# Tuning a helical minibinder against a tail protein

The target was a tail protein, or possibly one domain of it. Its binding site spanned short helices and adjoining loops, mixing nonpolar surfaces with charged side chains and exposed backbone.

Target sequence: MILTAIQGDTLDLLIYRHYGSTAGLVELALAYNPQLAEMPVLPIGQQVEMPDIDRRAAPISKETVSLWD

Starting minibinder, 78 residues: SPAMWREFQLFFAGLLAGLEEIAERWGRENGESEEAVERLMARLIPELRRIALDLFRQGVSKEEIVRRVTEVLKRRLN

This is the structural model for those sequences.
């Protein structure tokens, strides 16, 4: 699927707006769109390719929370 | 530098995962819908990112950045 950036989007914010979560998805986005690693703010209309995965149907793993002990 | 941006993006993604859980717990405890919590978080993310990035550029440790940004979120929720 293709996500399209609006004014002021960063990659994490764009991901959060579409999926309601960032866990693991920013890394996936960088793998599919390596050029984004160098973009602190996305240009308006920047297209971000994501695999077609129903991430909102799966519960968020608690493994990422352990980074915060 | 390009390496710095990749490092910060991955760091901030991990930090956000923890902040999301805090906000979701706050929403459950205060009777807010999942959608309301998501809209609140989407509004807060740019500020939290700016604070985290400023500290990251200053050379503040990742552990201290986590502590400071987490406190900012908690103040905004209360």
């Amino acid at each position: 699927m293709i996500l399209t950036a609006i004014q002021g989007d960063t990659l994490d914010l764009l991901i959060y707006r579409h999926y309601g979560s960032t866990a693991g998805l920013v890394e996936l986005a960088l793998a599919y769109n390596p050029q984004l690693a160098e973009m602190p703010v996305l240009p308006i209309g920047q297209q971000v390719e994501m695999p077609d995965i129903d991430r909102r149907a799966a519960p968020i793993s608690k493994e990422t929370v352990s980074l915060w002990d | 530098s390009p390496a710095m941006w990749r490092e910060f993006q991955l760091f901030f993604a991990g930090l956000l995962a923890g902040l999301e859980e805090i906000a979701e717990r706050w929403g459950r405890e205060n009777g807010e819908s999942e959608e309301a919590v998501e809209r609140l978080m989407a509004r807060l993310i740019p500020e939290l990112r700016r604070i985290a990035l400023d500290l990251f550029r200053q050379g503040v440790s990742k552990e201290e950045i986590v502590r400071r940004v987490t406190e900012v979120l908690k103040r905004r929720l209360n």

The binder met this site mainly through its first two helices. Each variant was made from the best design so far, the incumbent, and compared with it. All structures and effects on binding were computed rather than measured, so they may be mistaken.

## Along the first helix

The first variant, Gly14Lys with Leu16Phe, ranked worse than the starting design. Binder Gly14 had made no steady contact, while Leu16 had rested against target Asp12. A phenyl ring may have fitted poorly there, but the variant had no reliable pose in which to check.

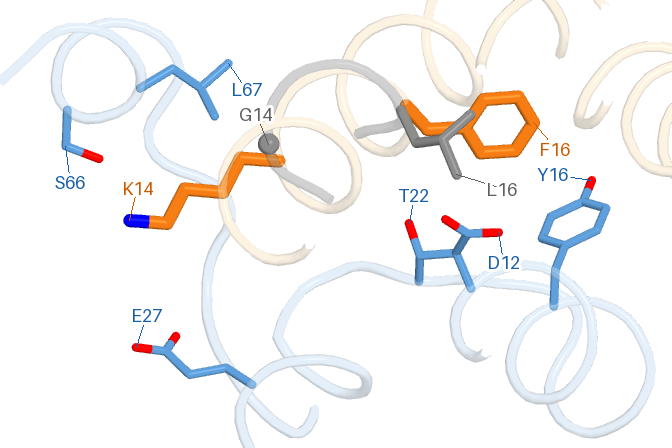
Gly14Lys and Leu16Phe near target Asp12, Tyr16 and Glu27, with old side chains gray, new ones orange and target residues blue. Dashes in these pictures mark polar contacts in a single prediction; the text counts only contacts that most of the models share.

Pro2Tyr with Leu15Trp was predicted to diminish binding greatly. Binder Pro2 had touched target Glu38, and Leu15 had lacked a steady partner. With these large aromatic rings added, the binder could not be placed confidently, leaving the cause unclear.

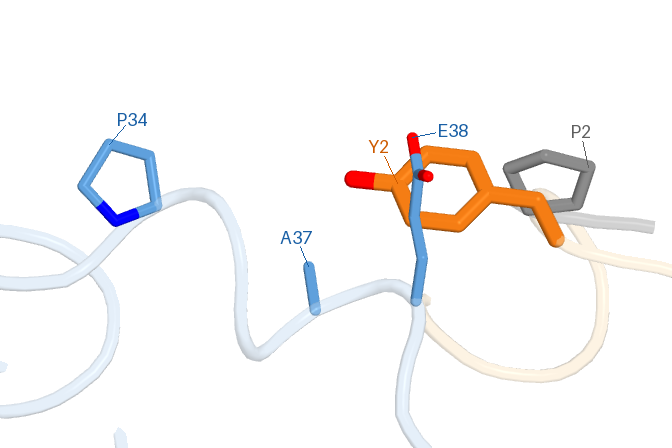
Pro2Tyr, laid onto the earlier pose, near target Ala37 and Glu38.

Arg6Phe, Leu16Lys and Arg49Phe together ranked far worse and gave no dependable pose. Binder Arg6 had contacted target Ala37, and Leu16 target Asp12. Binder Arg49 had lain against target Thr10, formed a salt bridge with Asp12 and hydrogen-bonded to the Pro40 backbone. Phenylalanine can make neither polar interaction, which plausibly contributed.

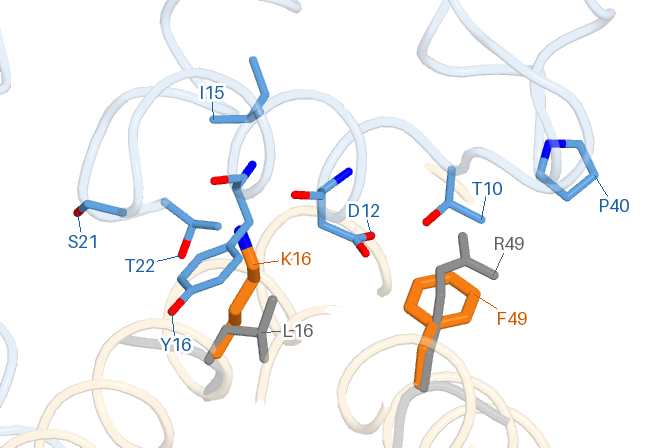
Arg49Phe and Leu16Lys, laid onto the earlier pose, near target Thr10, Asp12 and Pro40.

The combination of Arg6Leu, Leu10Trp and Leu15Ile was computed to be strongly unfavorable. Binder Arg6 had met target Ala37, Leu10 had sat against target Glu27 and Leu30, and Leu15 had no steady contact. Tryptophan may have been too bulky, though the new arrangement was uncertain.

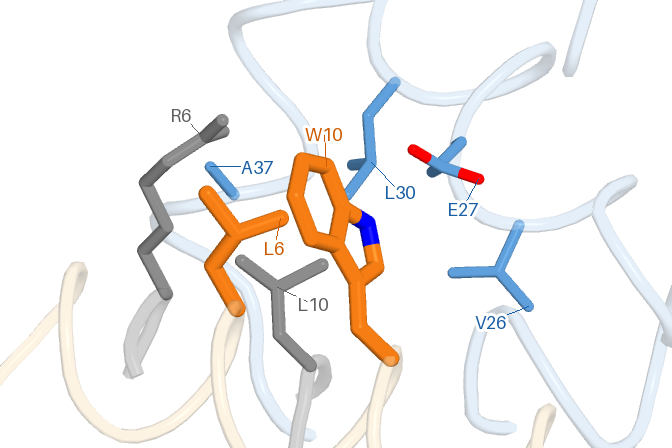
Leu10Trp and Arg6Leu near target Glu27, Leu30 and Ala37.

A variant carrying Gln9Phe, Leu10His and Val66Ile ranked far worse, without a trustworthy pose. Binder Gln9 had hydrogen-bonded to the backbone of target Leu36 and Ala37, a job that suits an amide and is impossible for a phenyl ring. Binder Leu10's packing near target Leu30, or Val66's against target Trp68, could also have suffered.

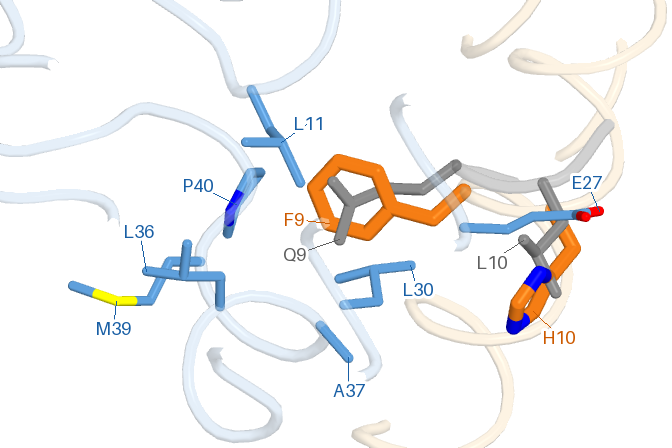
Gln9Phe and Leu10His near target Leu30, Leu36 and Ala37.

## Around target Tyr16 and the following loop

Phe12Arg, Glu21Ser and Ile45Met were predicted to diminish binding sharply. Binder Phe12 had covered target Asp12, Ile45 had nestled against target Leu13 and Tyr16, and Glu21 had no steady partner. Arginine beside an aspartate might look attractive, but no convincing pose emerged to support a salt bridge.

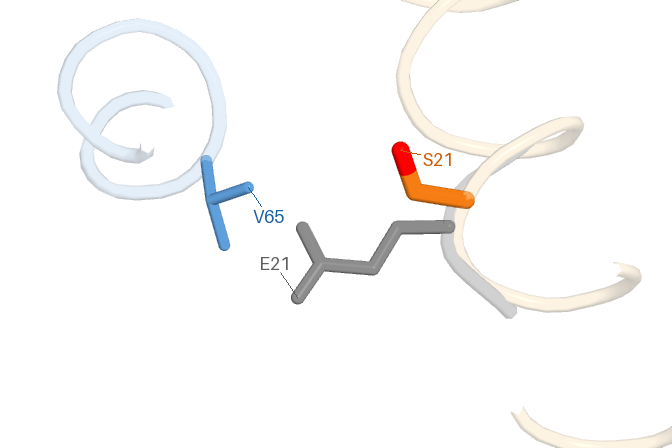
Glu21Ser, laid onto the earlier pose, near target Val65.

With Glu38Leu, Met41Ala and Val66Leu, the binder ranked worse, leaving the starting design as incumbent. Binder Glu38 and Met41 had both touched target Tyr16, with Glu38 also forming a salt bridge to target Arg56, while Val66 had met target Trp68. The new pose was unreliable, but alanine probably covered less of the tyrosine than methionine had.

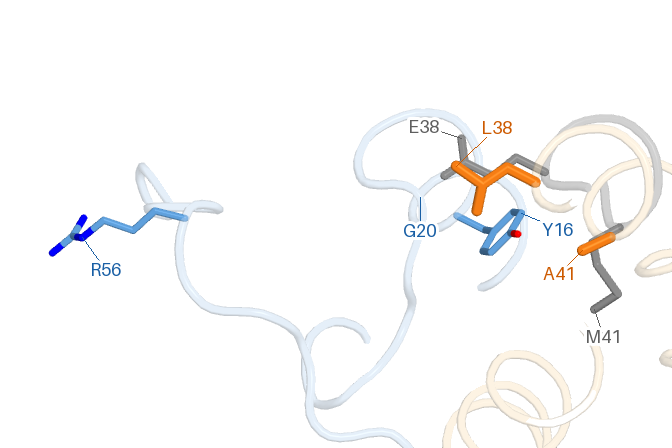
Glu38Leu and Met41Ala near target Tyr16 and Arg56.

Glu20Ile with Ala42Ile was predicted to boost binding, and this variant became the incumbent. Binder Ala42 had reached only target Tyr16, whereas Ile42 also reached Leu13 and Arg17. Binder Ile20 still touched target Tyr16 but gave up glutamate's contact with Ser21 and hydrogen bonds to Thr22. Binder Leu16 shifted from target Asp12 to Thr22. Broader nonpolar packing at position 42 may have outweighed the lost bonds, although neither mutation was tested alone.

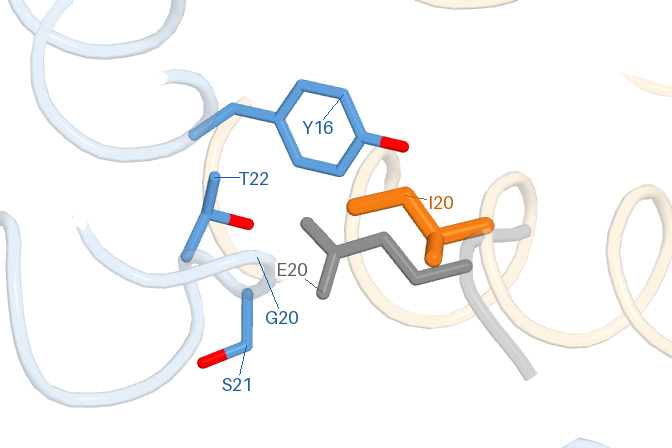
Glu20Ile near target Tyr16, Ser21 and Thr22.

Next came Ala17Trp with Pro46Val, which ranked far worse. Binder Ala17 had sat against target Ala23 and hydrogen-bonded through its backbone to Thr22, while binder Pro46 had only grazed target Leu13. So close an approach to the loop may have left no room for tryptophan, though no clear pose showed this.

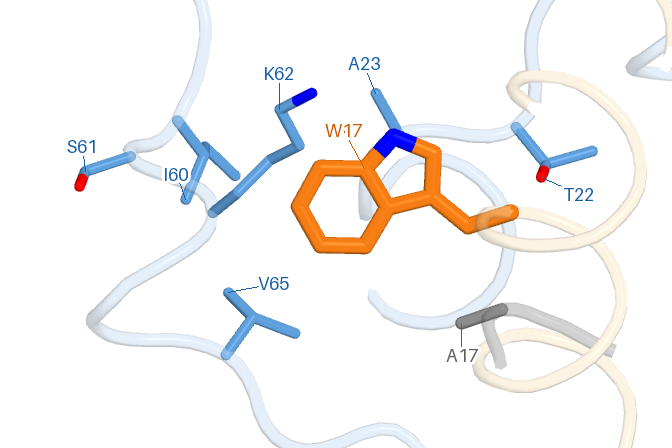
Ala17Trp near target Thr22 and Ala23.

Trp5Ile, Gly14Pro and Ile20Glu were computed to be strongly favorable, and all were carried forward. Restored binder Glu20 again touched target Ser21 and hydrogen-bonded to the side chain and backbone of Thr22, now with Ile42 also present in the binder. A carboxylate suits such a loop because it can accept bonds from both hydroxyl and backbone NH groups.

Binder Ile5 reached target Glu38 as well as Pro40, tryptophan's former partner. Binder Arg6 gained packing and a backbone hydrogen bond with target Ala37, and Gln9 added a bond to the target Met39 backbone. Binder Pro14 merely brushed target Glu27, Thr64 and Val65. Meanwhile, binder Leu10 lost its packing against target Glu27 and Leu30, and Ala13 lost a backbone bond to target Thr22. The gain could not be assigned to any single mutation.

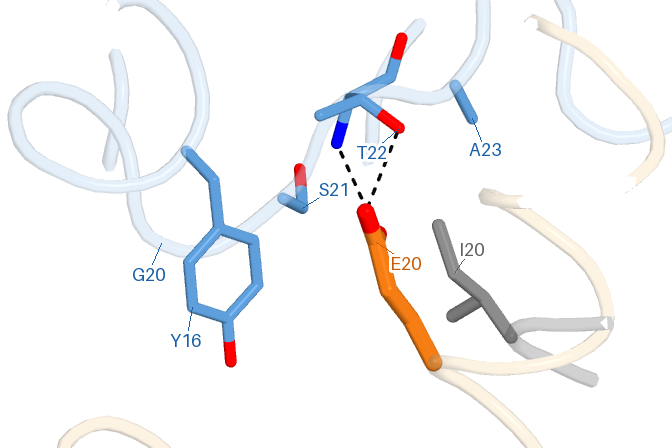
Ile20Glu near target Tyr16, Ser21 and Thr22.

## Target Leu30 and the edges of the site

The pair Pro14Leu and Leu15Gln ranked far worse. Neither new side chain made steady target contact, so proline's glancing contacts disappeared. Binder Leu10 regained target Leu30, but Gln9 lost its bond to the target Met39 backbone. These small shifts hardly explained the drop. Proline may have shaped the first helix usefully, or Leu15 may have supported the binder's fold.

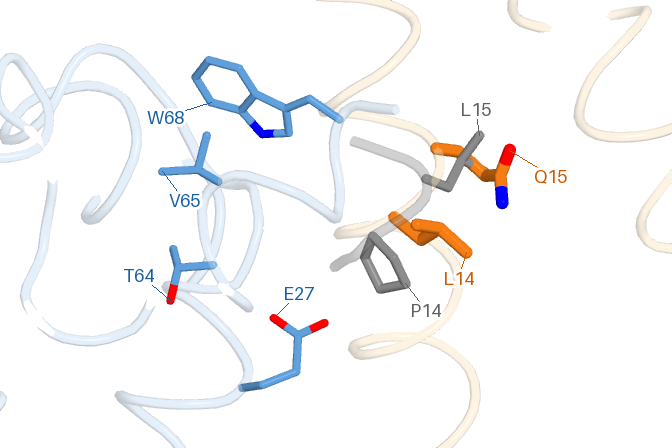
Pro14Leu and Leu15Gln near target Glu27, Thr64 and Val65.

Leu10Tyr, Glu38Gln and Ile51Val ranked better and produced a new incumbent. Binder Tyr10 packed against target Leu30, which leucine had only skimmed, and binder Ala13 gained contact with target Glu27. Binder Gln38 kept glutamate's contact with target Tyr16, and position 51 made no steady contact before or after. Tyrosine's longer reach offered the most visible explanation, though it was not isolated.

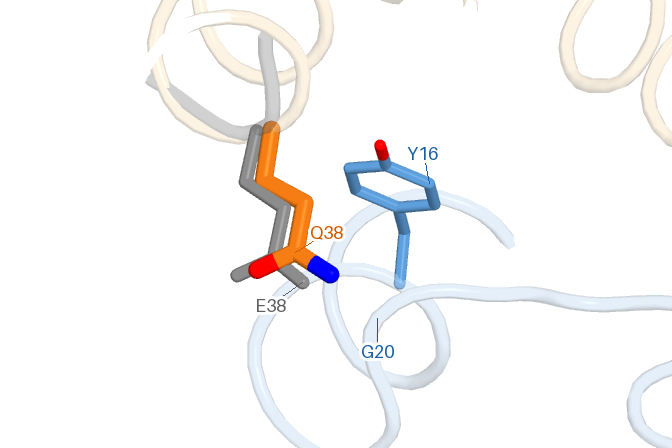
Glu38Gln near target Tyr16 and Gly20.

Together, Tyr10Leu, Gln38Arg and Met41Leu were computed to be unfavorable. Back as leucine, binder position 10 scarcely reached target Leu30, while Arg38 and Leu41 both maintained contact with target Tyr16. This was consistent with a useful role for the tyrosine ring at position 10.

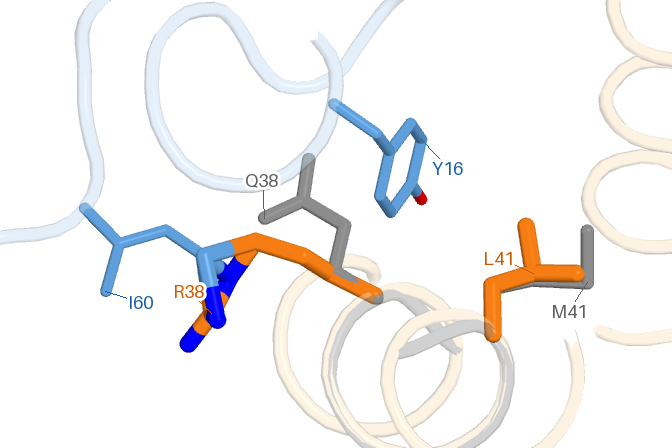
Gln38Arg and Met41Leu near target Tyr16 and Ile60, with the old binder laid onto the new pose.

Ile5Met, Tyr10Leu and Gln38Arg were predicted to diminish binding greatly. Binder Met5 retained target Glu38 and Pro40, Leu10 again made only slight contact with target Leu30, and Arg38 touched target Gly20 as well as Tyr16. This variant differed from the preceding one only at positions 5 and 41, hinting that branched isoleucine suited position 5 better than flexible methionine. The contacts themselves did not explain the larger loss.

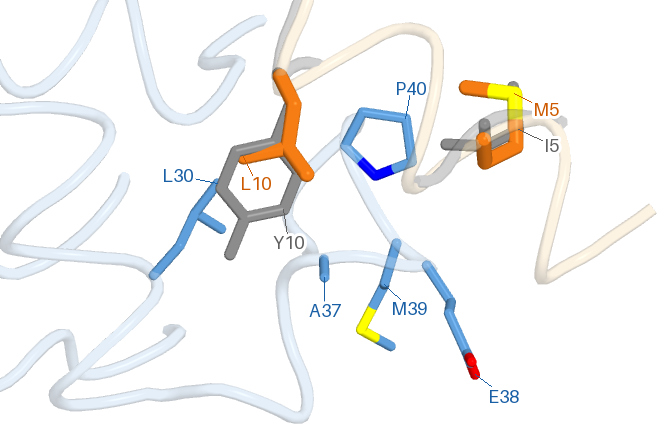
Ile5Met and Tyr10Leu near target Leu30, Glu38 and Pro40.

## The target loops at Thr22 and Met39

The variant with Gln9Ile, Ala17Lys and Ile45Met ranked far worse and could not be positioned reliably. Isoleucine could not reproduce binder Gln9's hydrogen bonds to the backbone of target Leu36, Ala37 and Met39. Lysine put a long, charged chain where binder Ala17 had met target Ala23, and methionine replaced the branched side chain against target Leu13 and Tyr16. Any of these could have contributed.

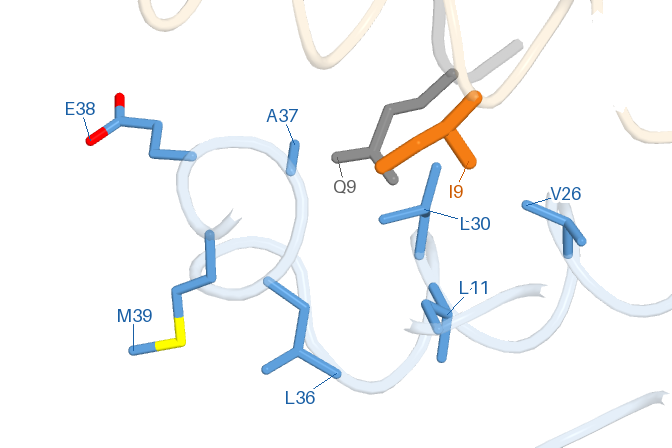
Gln9Ile near target Leu36, Ala37 and Met39.

Glu20His, Ile42Tyr and Ile45Leu were computed to be highly unfavorable. Binder His20 hydrogen-bonded to target Tyr16 but lost glutamate's hold on Thr22. Binder Tyr42 added packing with target Leu13 and a hydrogen bond to Arg17, while Leu45 added target Asp12. Elsewhere, binder Leu16 gained target Thr22, Pro46 gained target Leu13, and Gln38 moved from target Tyr16 to Gly20. New contacts were therefore no guarantee of improvement, perhaps because they did not make up for the bonds to Thr22.

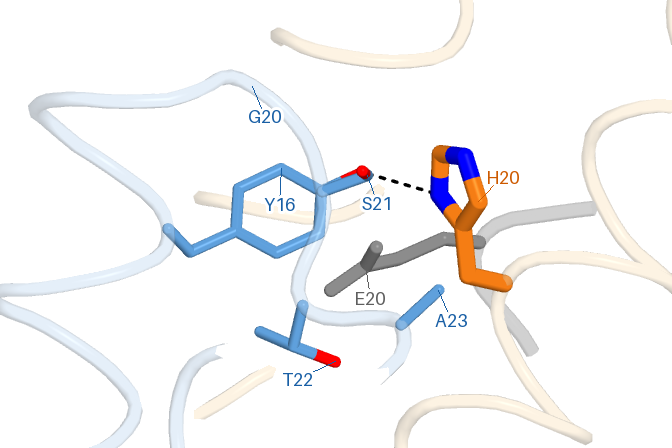
Glu20His near target Tyr16, Ser21 and Thr22.

Introducing Arg6Met, Phe12Ile and Glu20Pro was predicted to diminish binding markedly. Binder Pro20 kept only target Tyr16, losing Ser21 and Thr22, and Ile12 hardly reached target Asp12. Binder Met6 still met target Ala37 and added a backbone bond, while Gln9's bond to that residue gave way to packing. Binder Ile42 and Ile45 gained contacts, whereas Ala13 and Gln38 lost some. Lost polar bonds and proline's strain on the helix were both plausible causes.

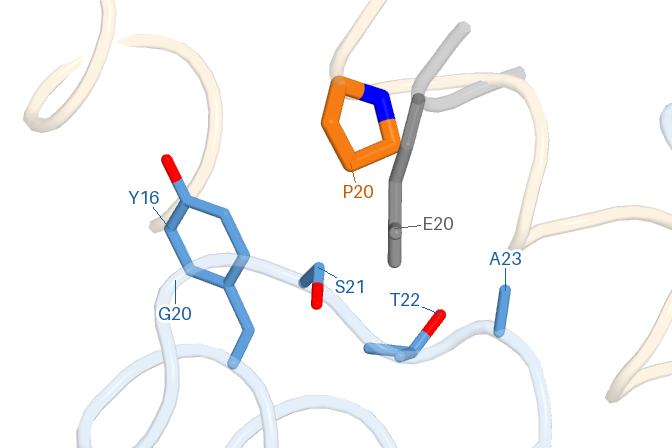
Glu20Pro near target Tyr16, Ser21 and Thr22.

A variant combining Leu16Phe, Glu20Tyr and Ile42Thr ranked far worse, with no credible pose. Binder Leu16 had touched target Asp12, Glu20 had bonded to target Thr22, and Ile42 had lain against target Tyr16 and Arg17. Removing the carboxylate while shrinking the nonpolar side chain at position 42 may have disturbed both helices' contacts.

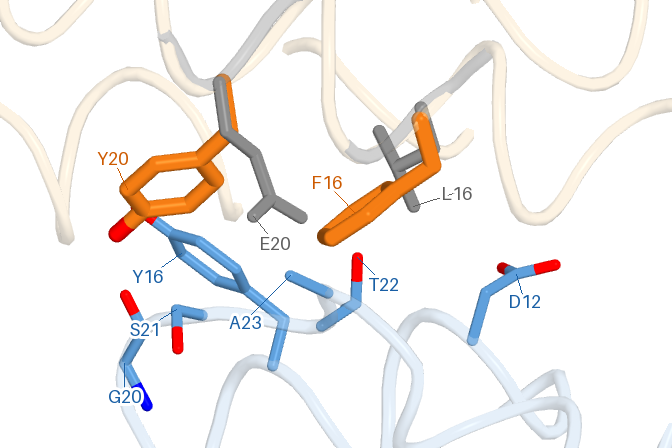
Glu20Tyr and Leu16Phe, laid onto the earlier pose, near target Asp12, Tyr16 and Thr22.

## The whole interface

The best design overall was the incumbent produced by Leu10Tyr, Glu38Gln and Ile51Val, which also carried Trp5Ile, Gly14Pro and Ala42Ile. It ranked far better than the start, and its interface was predicted with confidence.

Final sequence: SPAMIREFQYFFAPLLAGLEEIAERWGRENGESEEAVQRLMIRLIPELRRVALDLFRQGVSKEEIVRRVTEVLKRRLN

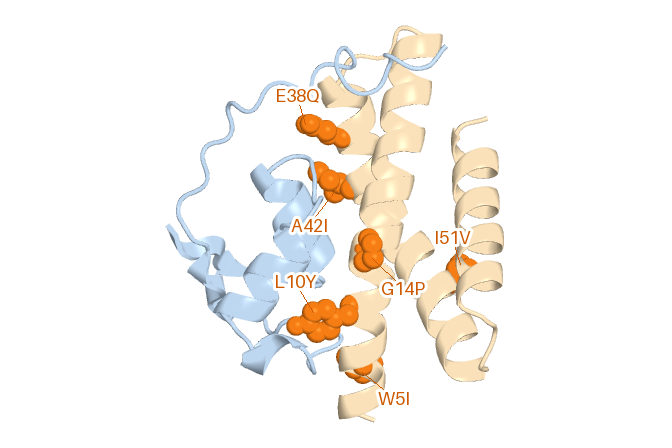
The final complex, with the target pale blue, the binder pale orange and side chains that differ from the start as orange spheres.

The predictions favored a binder with well-placed polar groups: an amide at position 9 for the target backbone at Leu36, Ala37 and Met39, a carboxylate at 20 for target Thr22, and arginine at 49 for target Asp12 and the Pro40 backbone. Around these, they favored branched nonpolar side chains at binder positions 42 and 45, covering target Leu13, Tyr16 and Arg17, with binder Gln38 and Met41 alongside. On the first helix, the preferred set was Ile5 beside target Pro40, Tyr10 against target Leu30, Phe12 and Leu16 over target Asp12, small alanines at 13 and 17, and proline at 14.

The predictions argued against bulky residues at binder position 17, replacing Leu15 or Ile45, and removing the polar groups at 9, 20 or 49, although one variant improved without Glu20 when Ile42 arrived with it. Because every variant combined mutations, these preferences remained inferences about individual positions.